Designing a nanobody against a transthyretin/hydroxyisourate hydrolase domain

The target is a transthyretin/hydroxyisourate hydrolase domain-containing protein from Alphaproteobacteria, and the sequence used here may be just one domain of it.

Target sequence: MAVVSSHTLNGVDGTHAGGIAVSLRNLNTGETLFDTAMDDGGRLVQDIAEDLIDPAAKYELVFGTGAYWQARDITRSGAQIMDEVVVRFAMPNAAARYHIPVILSPNSYSIWWSGE

The binder is a 124-residue nanobody (VHH). Both chains are numbered sequentially, without an antibody numbering scheme.

Starting binder sequence: QVQLVESGGGLVQAGGSLRLSCAASGRTSRIEVMGWFRQAPGKEREFVAAIVLVIGNTYYADSVKGRFTISRDNAKNTVYLQMNSLKPEDTAVYYCAAYDLWYDDDDDDDDVYWGQGTQVTVSS

Structure prediction before any mutation:
């Protein structure tokens, strides 16, 4: 059982960024492993059966961030061109935890993986 | 079970500087973001600054950009807020915040730990 988890934070006001659409896709097969949303606290936890994970495949975790910012009356510099935030990664251990948090600003973001 | 202890508050004249510190202790291995909020009398608590501990990226409220700098010392589990060009409007109790962004204890929805606060007073 692998676990993919994340937390989305608002870099403008320091709050949890809830309700953001989030999906995981296997790029080698085209299969969507989940297609859901961050909860109200900006959290995602998805358990994935080991037999659905190919250690040699590449995956994309996609956050639909454009709608989040469109719903807010925020000051921004320039046009909104970042409608999604995407991380492409591998899951070489089909039984590991992959925790990938995100801080979002209107024109920038931070994504990190700290290991373990 | 994270404890946050703020220090460095005080009284300062407008245009002056202060440096706040926040030391984290206890179960700190899951703390990934630390920051500062402030609350003036009769107002809601507002965001000031945050830092991602592992990569060092920083975030600031518009009202403090260019005047305040957040930094970290990961070996000491401590973050600092250097406050320059202070204004009377910066008068508030400043609270340290620590974010536990890992999912495995979130049934209780206690993702943010708070310090007791340190008073900053900026006289005109």
């Amino acid at each position: 059982m692998a676990v993919v988890s994340s937390h989305t934070l608002n870099g403008v006001d320091g709050t949890h960024a809830g309700g953001i659409a989030v999906s995981l896709r296997n790029l080698n097969t085209g299969e969507t492993l989940f297609d859901t949303a961050m909860d109200d606290g900006g959290r995602l936890v998805q358990d994935i059966a080991e037999d659905l994970i190919d250690p040699a495949a590449k995956y994309e975790l996609v956050f639909g961030t454009g709608a989040y910012w469109q719903a807010r009356d925020i000051t921004r510099s320039g046009a909104q061109i970042m409608d999604e935030v995407v991380v492409r990664f591998a899951m070489p251990n089909a039984a590991a935890r992959y925790h990938i948090p995100v801080i979002l600003s209107p024109n920038s973001y931070s994504i990190w993986w700290s290991g373990e | 079970q994270v404890q946050l202890v703020e220090s460095g508050g005080g009284l300062v004249q407008a245009g002056g500087s202060l440096r706040l510190s926040c030391a984290a202790s206890g179960r700190t291995s899951r703390i990934e973001v630390m920051g500062w909020f402030r609350q003036a009398p009769g107002k809601e608590r507002e965001f000031v600054a945050a830092i991602v501990l592992v990569i060092g990226n920083t975030y600031y409220a518009d009202s403090v950009k260019g005047r305040f700098t957040i930094s970290r010392d990961n070996a000491k589990n401590t973050v600092y807020l250097q406050m320059n060009s202070l204004k009377p409007e910066d008068t508030a109790v400043y609270y340290c915040a620590a974010y536990d962004l890992w999912y495995d204890d979130d049934d209780d929805d206690d993702d943010v730990y708070w310090g007791q606060g340190t008073q900053v007073t900026v006289s005109s």

The site on the target combines strand residues, including H7, L9, R43, V45, R97, H99, I103 and S110, with loop residues such as G11 to G14, P101 and W112 to G115. At the start, the binder's CDR1 and CDR2 gather around target W112, its framework residues F37 and F47 rest on the loop containing target G14, and its CDR3 reaches from target L9 to target R43 and R97.

All structures and binding changes described here come from a computational model, and none has been measured. Each trial mutates the parent sequence, meaning the best design so far, and is compared with it.

Trial 1. Q: State how Y103->S alters the predicted interaction between binder and target. A: The predicted interaction is enhanced. In CDR3, the binder's tyrosine only grazes target V45, and the serine only grazes target R43. The new packing appears nearby, with binder Y99 against target H16 and binder L101 against target P101. Removing a bulky ring that does little at the interface may let the loop settle more favorably. Y103->S enters the parent sequence.

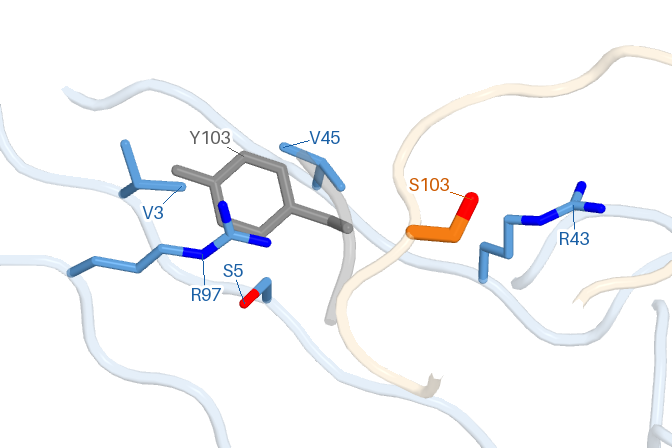
Y103->S near target R43, V45 and R97, with the old side chain in gray, the new one in orange and target residues in blue. The close-ups each come from a single predicted structure, whose polar contacts are dashed; only those that persist from model to model count as bonds in the text.

Trial 2. Q: Is the V54->K/D105->Y variant predicted to outperform the parent sequence in binding the target? A: Yes, it is predicted to outperform it. In CDR2, binder V54 packs against target W112, whereas the lysine forms a hydrogen bond to the backbone of target W113. A long side chain ending in an amine is well suited to reaching an exposed backbone carbonyl. In CDR3, binder position 105 trades a backbone hydrogen bond with target R43 for light contact with target D39 and R43. Binder E32 also loses its hydrogen bond to target H99. This trial alone cannot apportion the gain, and both mutations are carried forward.

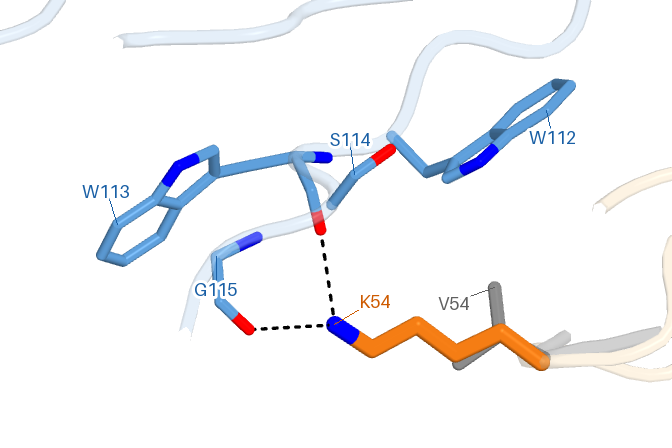
V54->K beside target W112, W113, S114 and G115.

Trial 3. Q: How does Y105->D look for binding? A: Unremarkable, with predicted binding about the same. The binder's tyrosine brushes target D39 and R43, and the restored aspartate brushes R43 alone. Because this reversal leaves K54 in place at no evident cost, the previous gain appears to come from V54->K. The parent sequence keeps Y105.

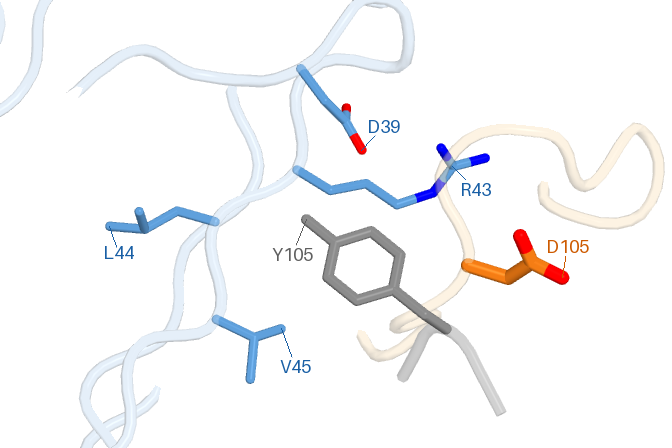
Y105->D near target D39, R43 and V45.

Trial 4. Q: What does D100->S do to the modelled interaction? A: The modelled interaction is greatly diminished. Aspartate and serine at this CDR3 position of the binder both make only slight contact with target H7, so the contacts do not explain the drop. One possibility is that the carboxylate helps hold CDR3 in shape, a role that a neutral hydroxyl cannot fill. D100 is retained.

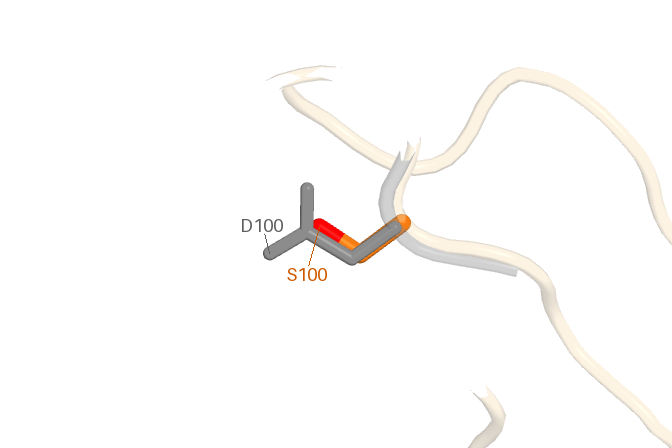
D100->S, with no target residue close enough to be drawn.

Trial 5. Q: Is L101->R expected to bind the target better than the parent sequence does? A: No, it is expected to underperform. Binder L101, in CDR3, packs among target H7, L9, P101 and W112, and its backbone forms a hydrogen bond to target H99. Arginine keeps that bond but gives up this packing. It lies against target H99, forms hydrogen bonds with target R43 and S114, and makes a salt bridge with target E116. Among other shifts, binder E32 exchanges its hydrogen bonds to target W112 and S114 for one to H99. The new polar contacts apparently do not repay the loss of a nonpolar side chain fitted into a largely nonpolar patch. L101 stays.

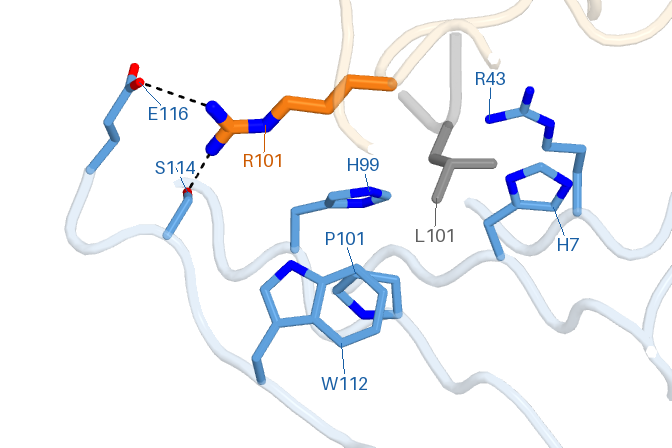
L101->R among target H7, R43, H99, P101, W112, S114 and E116.

Trial 6. Q: What is the outlook for binding with D111->W? A: Very poor; predicted binding deteriorates sharply. Binder D111, in CDR3, packs against target H7 and forms a salt bridge with target R43. Tryptophan instead packs against target L9 and forms a hydrogen bond to the backbone of target G14. Binder L101 loses its contact with that leucine, while binder F37 loses its packing and Y99 its hydrogen bond at that glycine. Binder D110 takes over the salt bridge, yet this does not rescue the variant. The large ring seems to displace residues that already serve this patch well. The parent sequence keeps D111.

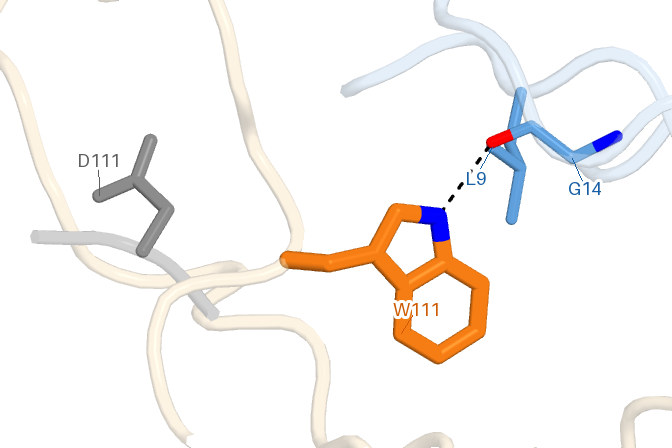
D111->W beside target L9 and G14, with the old binder laid onto the new pose.

Trial 7. Q: State the effect of W102->T on the computed interaction. A: The computed interaction is diminished. Binder W102, in CDR3, spreads over target R97, H99 and S114, while threonine makes only glancing contact with R97 and H99. Binder D111 also loses its packing on target H7. A broad aromatic ring can lie against arginine and histidine side chains, and threonine is probably too small to cover the same surface. The mutation is not kept.

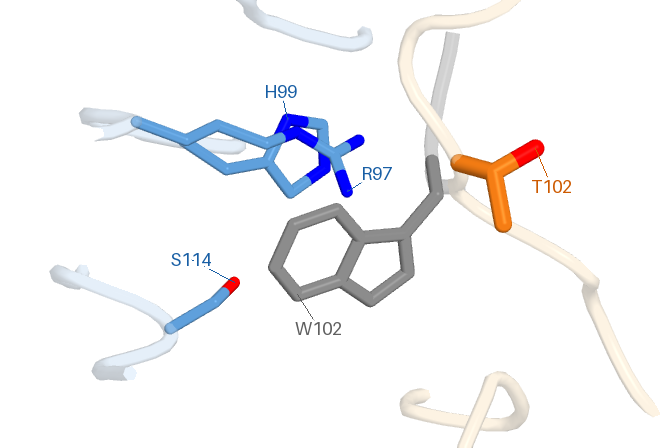
W102->T next to target R97, H99 and S114.

Trial 8. Q: Does W102->N outperform the parent sequence in predicted binding? A: No, its predicted binding is weaker. Asparagine still packs against target H99, but it lacks the tryptophan's contacts with target R97 and S114, and binder D111 again loses target H7. A flat amide imitates only a small part of an indole ring. Together with the threonine result, this suggests that the position rewards broad coverage. W102 remains.

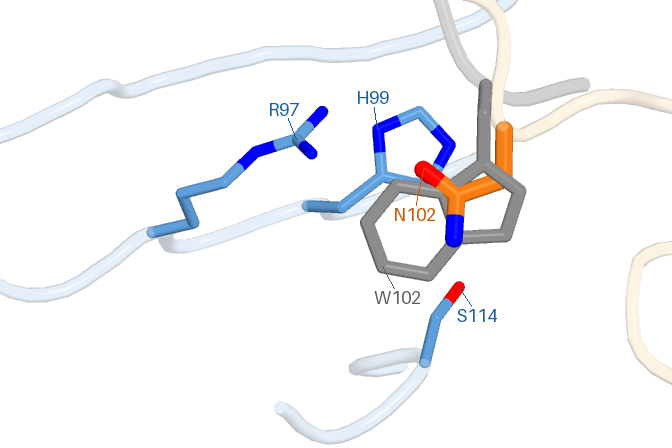
W102->N next to target R97, H99 and S114.

Trial 9. Q: How does V52->F/W102->S look for binding? A: Very poor, with a steep fall in predicted binding. In the parent sequence, binder V52 in CDR2 packs against target I103 and W112, and binder W102 covers target R97, H99 and S114. The variant cannot be placed on the target reliably, so its contacts are unknown. Serine probably sacrifices coverage, and phenylalanine may crowd the valine's space, but their effects cannot be separated. Neither is adopted.

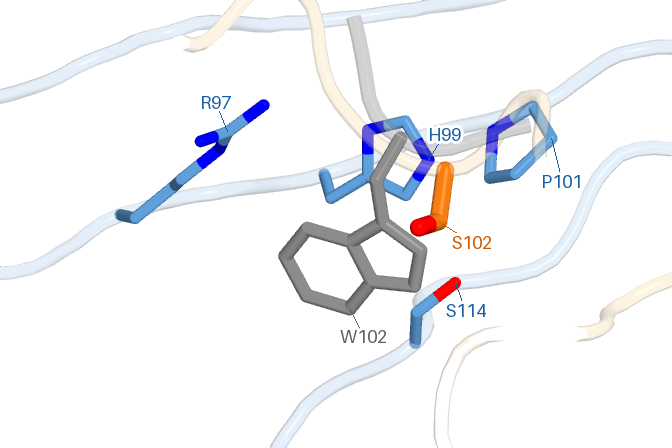
W102->S near target R97, H99, P101 and S114, with the variant laid onto the parent's pose.

Trial 10. Q: State how L101->F changes the predicted interaction. A: The predicted interaction is diminished. Phenylalanine packs against the same target residues as the binder's leucine, namely H7, L9, P101 and W112, but the backbone hydrogen bond to target H99 disappears. Binder D110 gains a backbone hydrogen bond to target H16. The larger, rigid ring may push the binder's main chain out of position, which suggests that shape matters here as well as nonpolar character. L101 is retained.

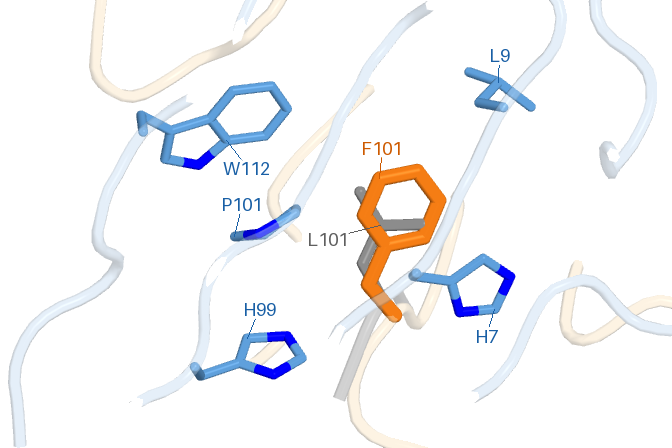
L101->F among target H7, L9, H99, P101 and W112.

Trial 11. Q: Is Y59->F predicted to bind better than the parent sequence? A: No, predicted performance is on par. Binder Y59, in CDR2, packs against target G11 and I103 and forms a hydrogen bond to target S110. Phenylalanine, which lacks the hydroxyl, keeps only the packing on I103. The ring therefore seems to matter more than the hydrogen bond in this setting. The parent sequence keeps Y59.

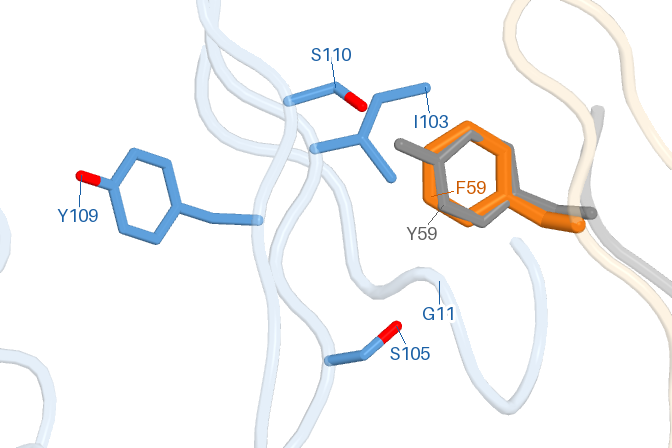
Y59->F near target G11, I103 and S110.

Trial 12. Q: How does binding fare with V52->T/D100->I? A: Very poorly; modelled binding is much weaker. Threonine resembles valine in shape but is more polar, and at binder position 52 it keeps contact with target W112 while losing target I103. Isoleucine at binder position 100 skims target H7, just as aspartate does. Since D100->S alone causes a large drop, losing the aspartate could account for this one, and the cost of V52->T remains unknown. Both mutations are discarded.

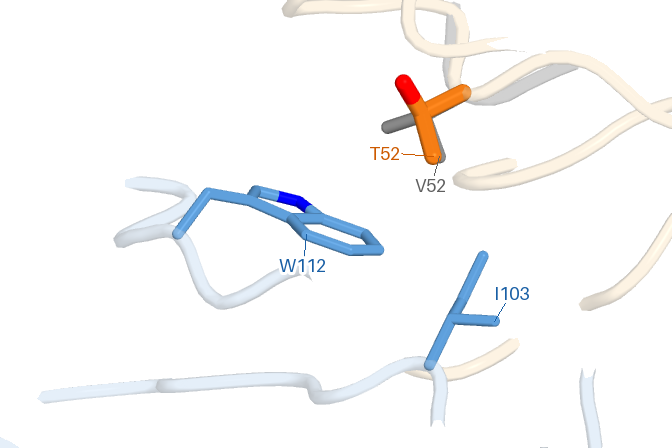
V52->T beside target I103 and W112.

Trial 13. Q: State how S103->D/Y105->E affects the computed interaction. A: It leaves the computed interaction essentially unaltered. Binder position 103 goes from grazing target R43 to packing against it and forming a salt bridge. Binder position 105 loses its light touch on target D39 and still brushes R43. The added charge pair may bring little because it must compete with water, and because binder D111 already pairs with that arginine. The two mutations could also offset each other. The parent sequence is unchanged.

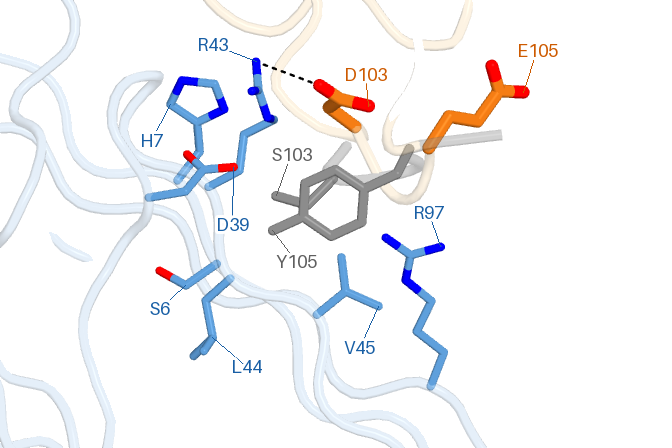
S103->D/Y105->E near target D39, R43, V45 and R97.

Trial 14. Q: Is the S103->Y variant expected to outperform the parent sequence? A: No, it is expected to bind less well. Where the binder's serine only skims target R43, the restored tyrosine packs against target R43 and V45 and makes a backbone hydrogen bond to target R97. These richer contacts do not explain the loss. The result does agree with trial 1, so the bulky ring may carry a cost in loop conformation. S103 stays.

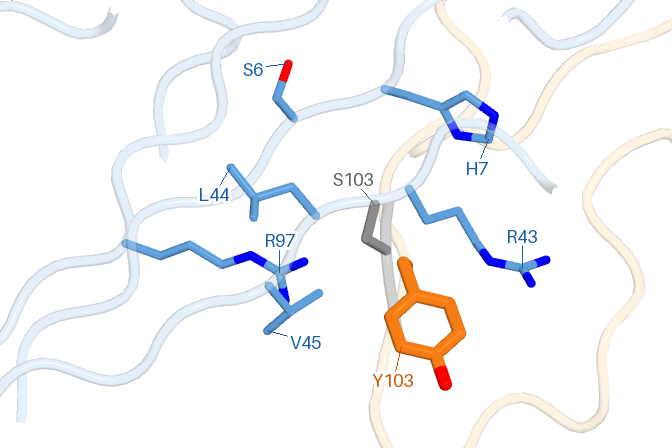
S103->Y near target R43, V45 and R97.

Trial 15. Q: How does V52->R look for binding? A: Very poor; predicted binding falls sharply. Binder V52 sits against the nonpolar side chains of target I103 and W112, and with arginine the model finds no dependable binding arrangement. A long, charged side chain is probably hard to accommodate there. Every variant that replaces V52 fares much worse, though only this one isolates the position. The valine is kept.

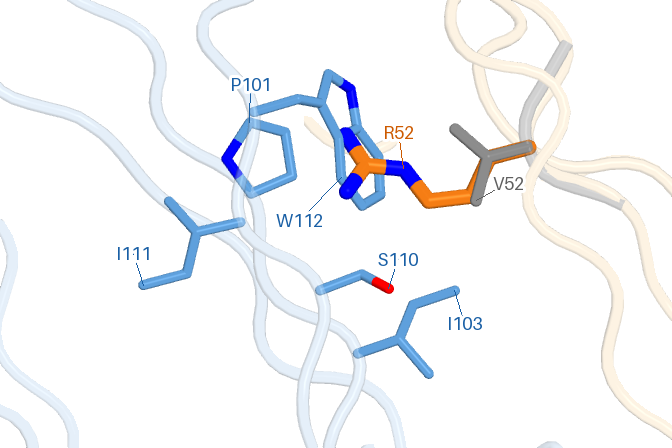
V52->R near target P101, I103, S110 and W112, with the variant laid onto the parent's pose.

Trial 16. Q: What does I55->P/L101->Q do to the predicted interaction? A: The predicted interaction is greatly diminished. In the parent sequence, binder I55 in CDR2 and binder L101 in CDR3 both pack against target W112, and L101 also meets target H7, L9 and P101. The variant's placement is too uncertain to assign contacts. Proline may distort CDR2, and glutamine brings a polar amide to a largely nonpolar patch, but neither can be singled out. Neither is carried forward.

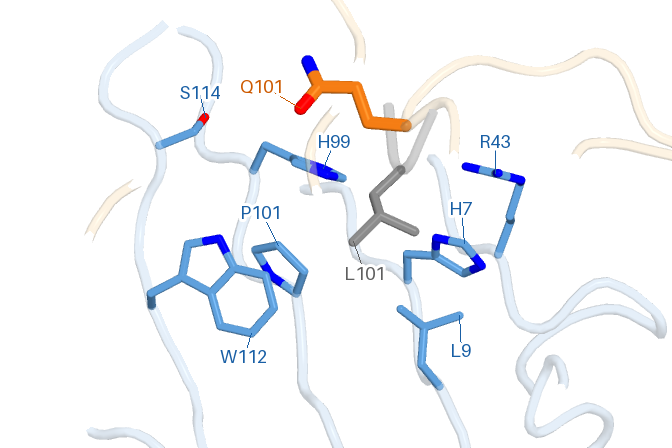
L101->Q among target H7, L9, H99, P101 and W112.

Trial 17. Q: Does D100->T beat the parent sequence in modelled binding? A: No, modelled binding is far weaker. The binder's aspartate only just reaches target H7, and threonine has no consistent contact with the target. So small a change in contact cannot explain the result. Serine and threonine both fare badly here, as does the variant containing isoleucine, which supports the inference that the aspartate acts indirectly, perhaps by organizing CDR3. D100 remains.

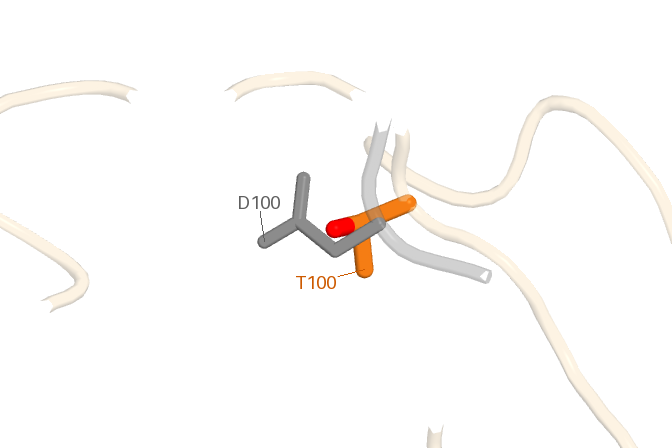
D100->T, with no target residue near enough to be drawn.

Trial 18. Q: What is the outlook for binding with N57->D? A: Promising; predicted binding improves. In CDR2, the aspartate keeps the asparagine's hydrogen bond to target S110 and also packs against that serine. Nearby, binder Y59 gains packing on target S110 and a hydrogen bond to its backbone, while binder D111 loses its packing on target H7. A carboxylate is a strong acceptor for a serine hydroxyl and may draw this part of CDR2 closer without adding bulk. N57->D enters the parent sequence.

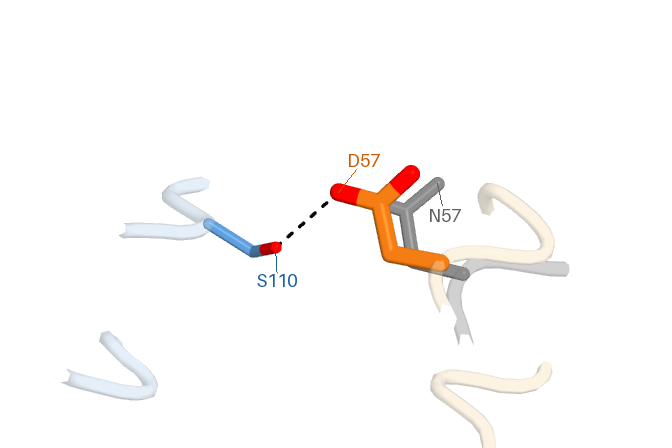
N57->D beside target S110.

The best design overall is the variant from trial 18, carrying V54->K/N57->D/Y103->S/D105->Y. It is predicted to bind far better than the starting nanobody, and its interface is modelled with confidence.

Final binder sequence: QVQLVESGGGLVQAGGSLRLSCAASGRTSRIEVMGWFRQAPGKEREFVAAIVLKIGDTYYADSVKGRFTISRDNAKNTVYLQMNSLKPEDTAVYYCAAYDLWSDYDDDDDDVYWGQGTQVTVSS

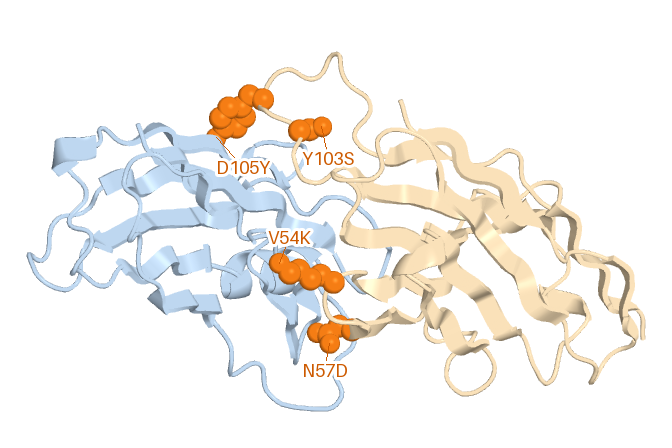
The whole final complex, with the target in pale blue, the binder in pale orange and the side chains that differ from the start as orange spheres.

For this target, the predictions favor a closely fitted nonpolar center. Binder V33, V52, I55 and L101 surround target W112 and between them reach target L9, P101 and I103. Position 52 does best with a small nonpolar side chain, position 101 with leucine, and position 102 with a broad ring covering target R97 and H99. Binder F37, F47 and Y99 hold the loop at target G14, and an aromatic ring at binder position 59 rests on target I103.

Around that center, the predictions favor well-placed polar groups: lysine at binder position 54 for the backbone of target W113 and G115, and aspartate at position 57 for target S110. Binder D104 and D111 pair with target R97 and R43, and binder D100 is worth keeping despite its scant contact. Serine suits binder position 103, while position 105 tolerates tyrosine or an acidic residue.

The predictions argue against arginine at binder positions 52 and 101, aromatic bulk at 101, 103 and 111, a small side chain at 102, and replacing D100. Extra contacts alone are no guarantee of better predicted binding, especially when they displace existing packing.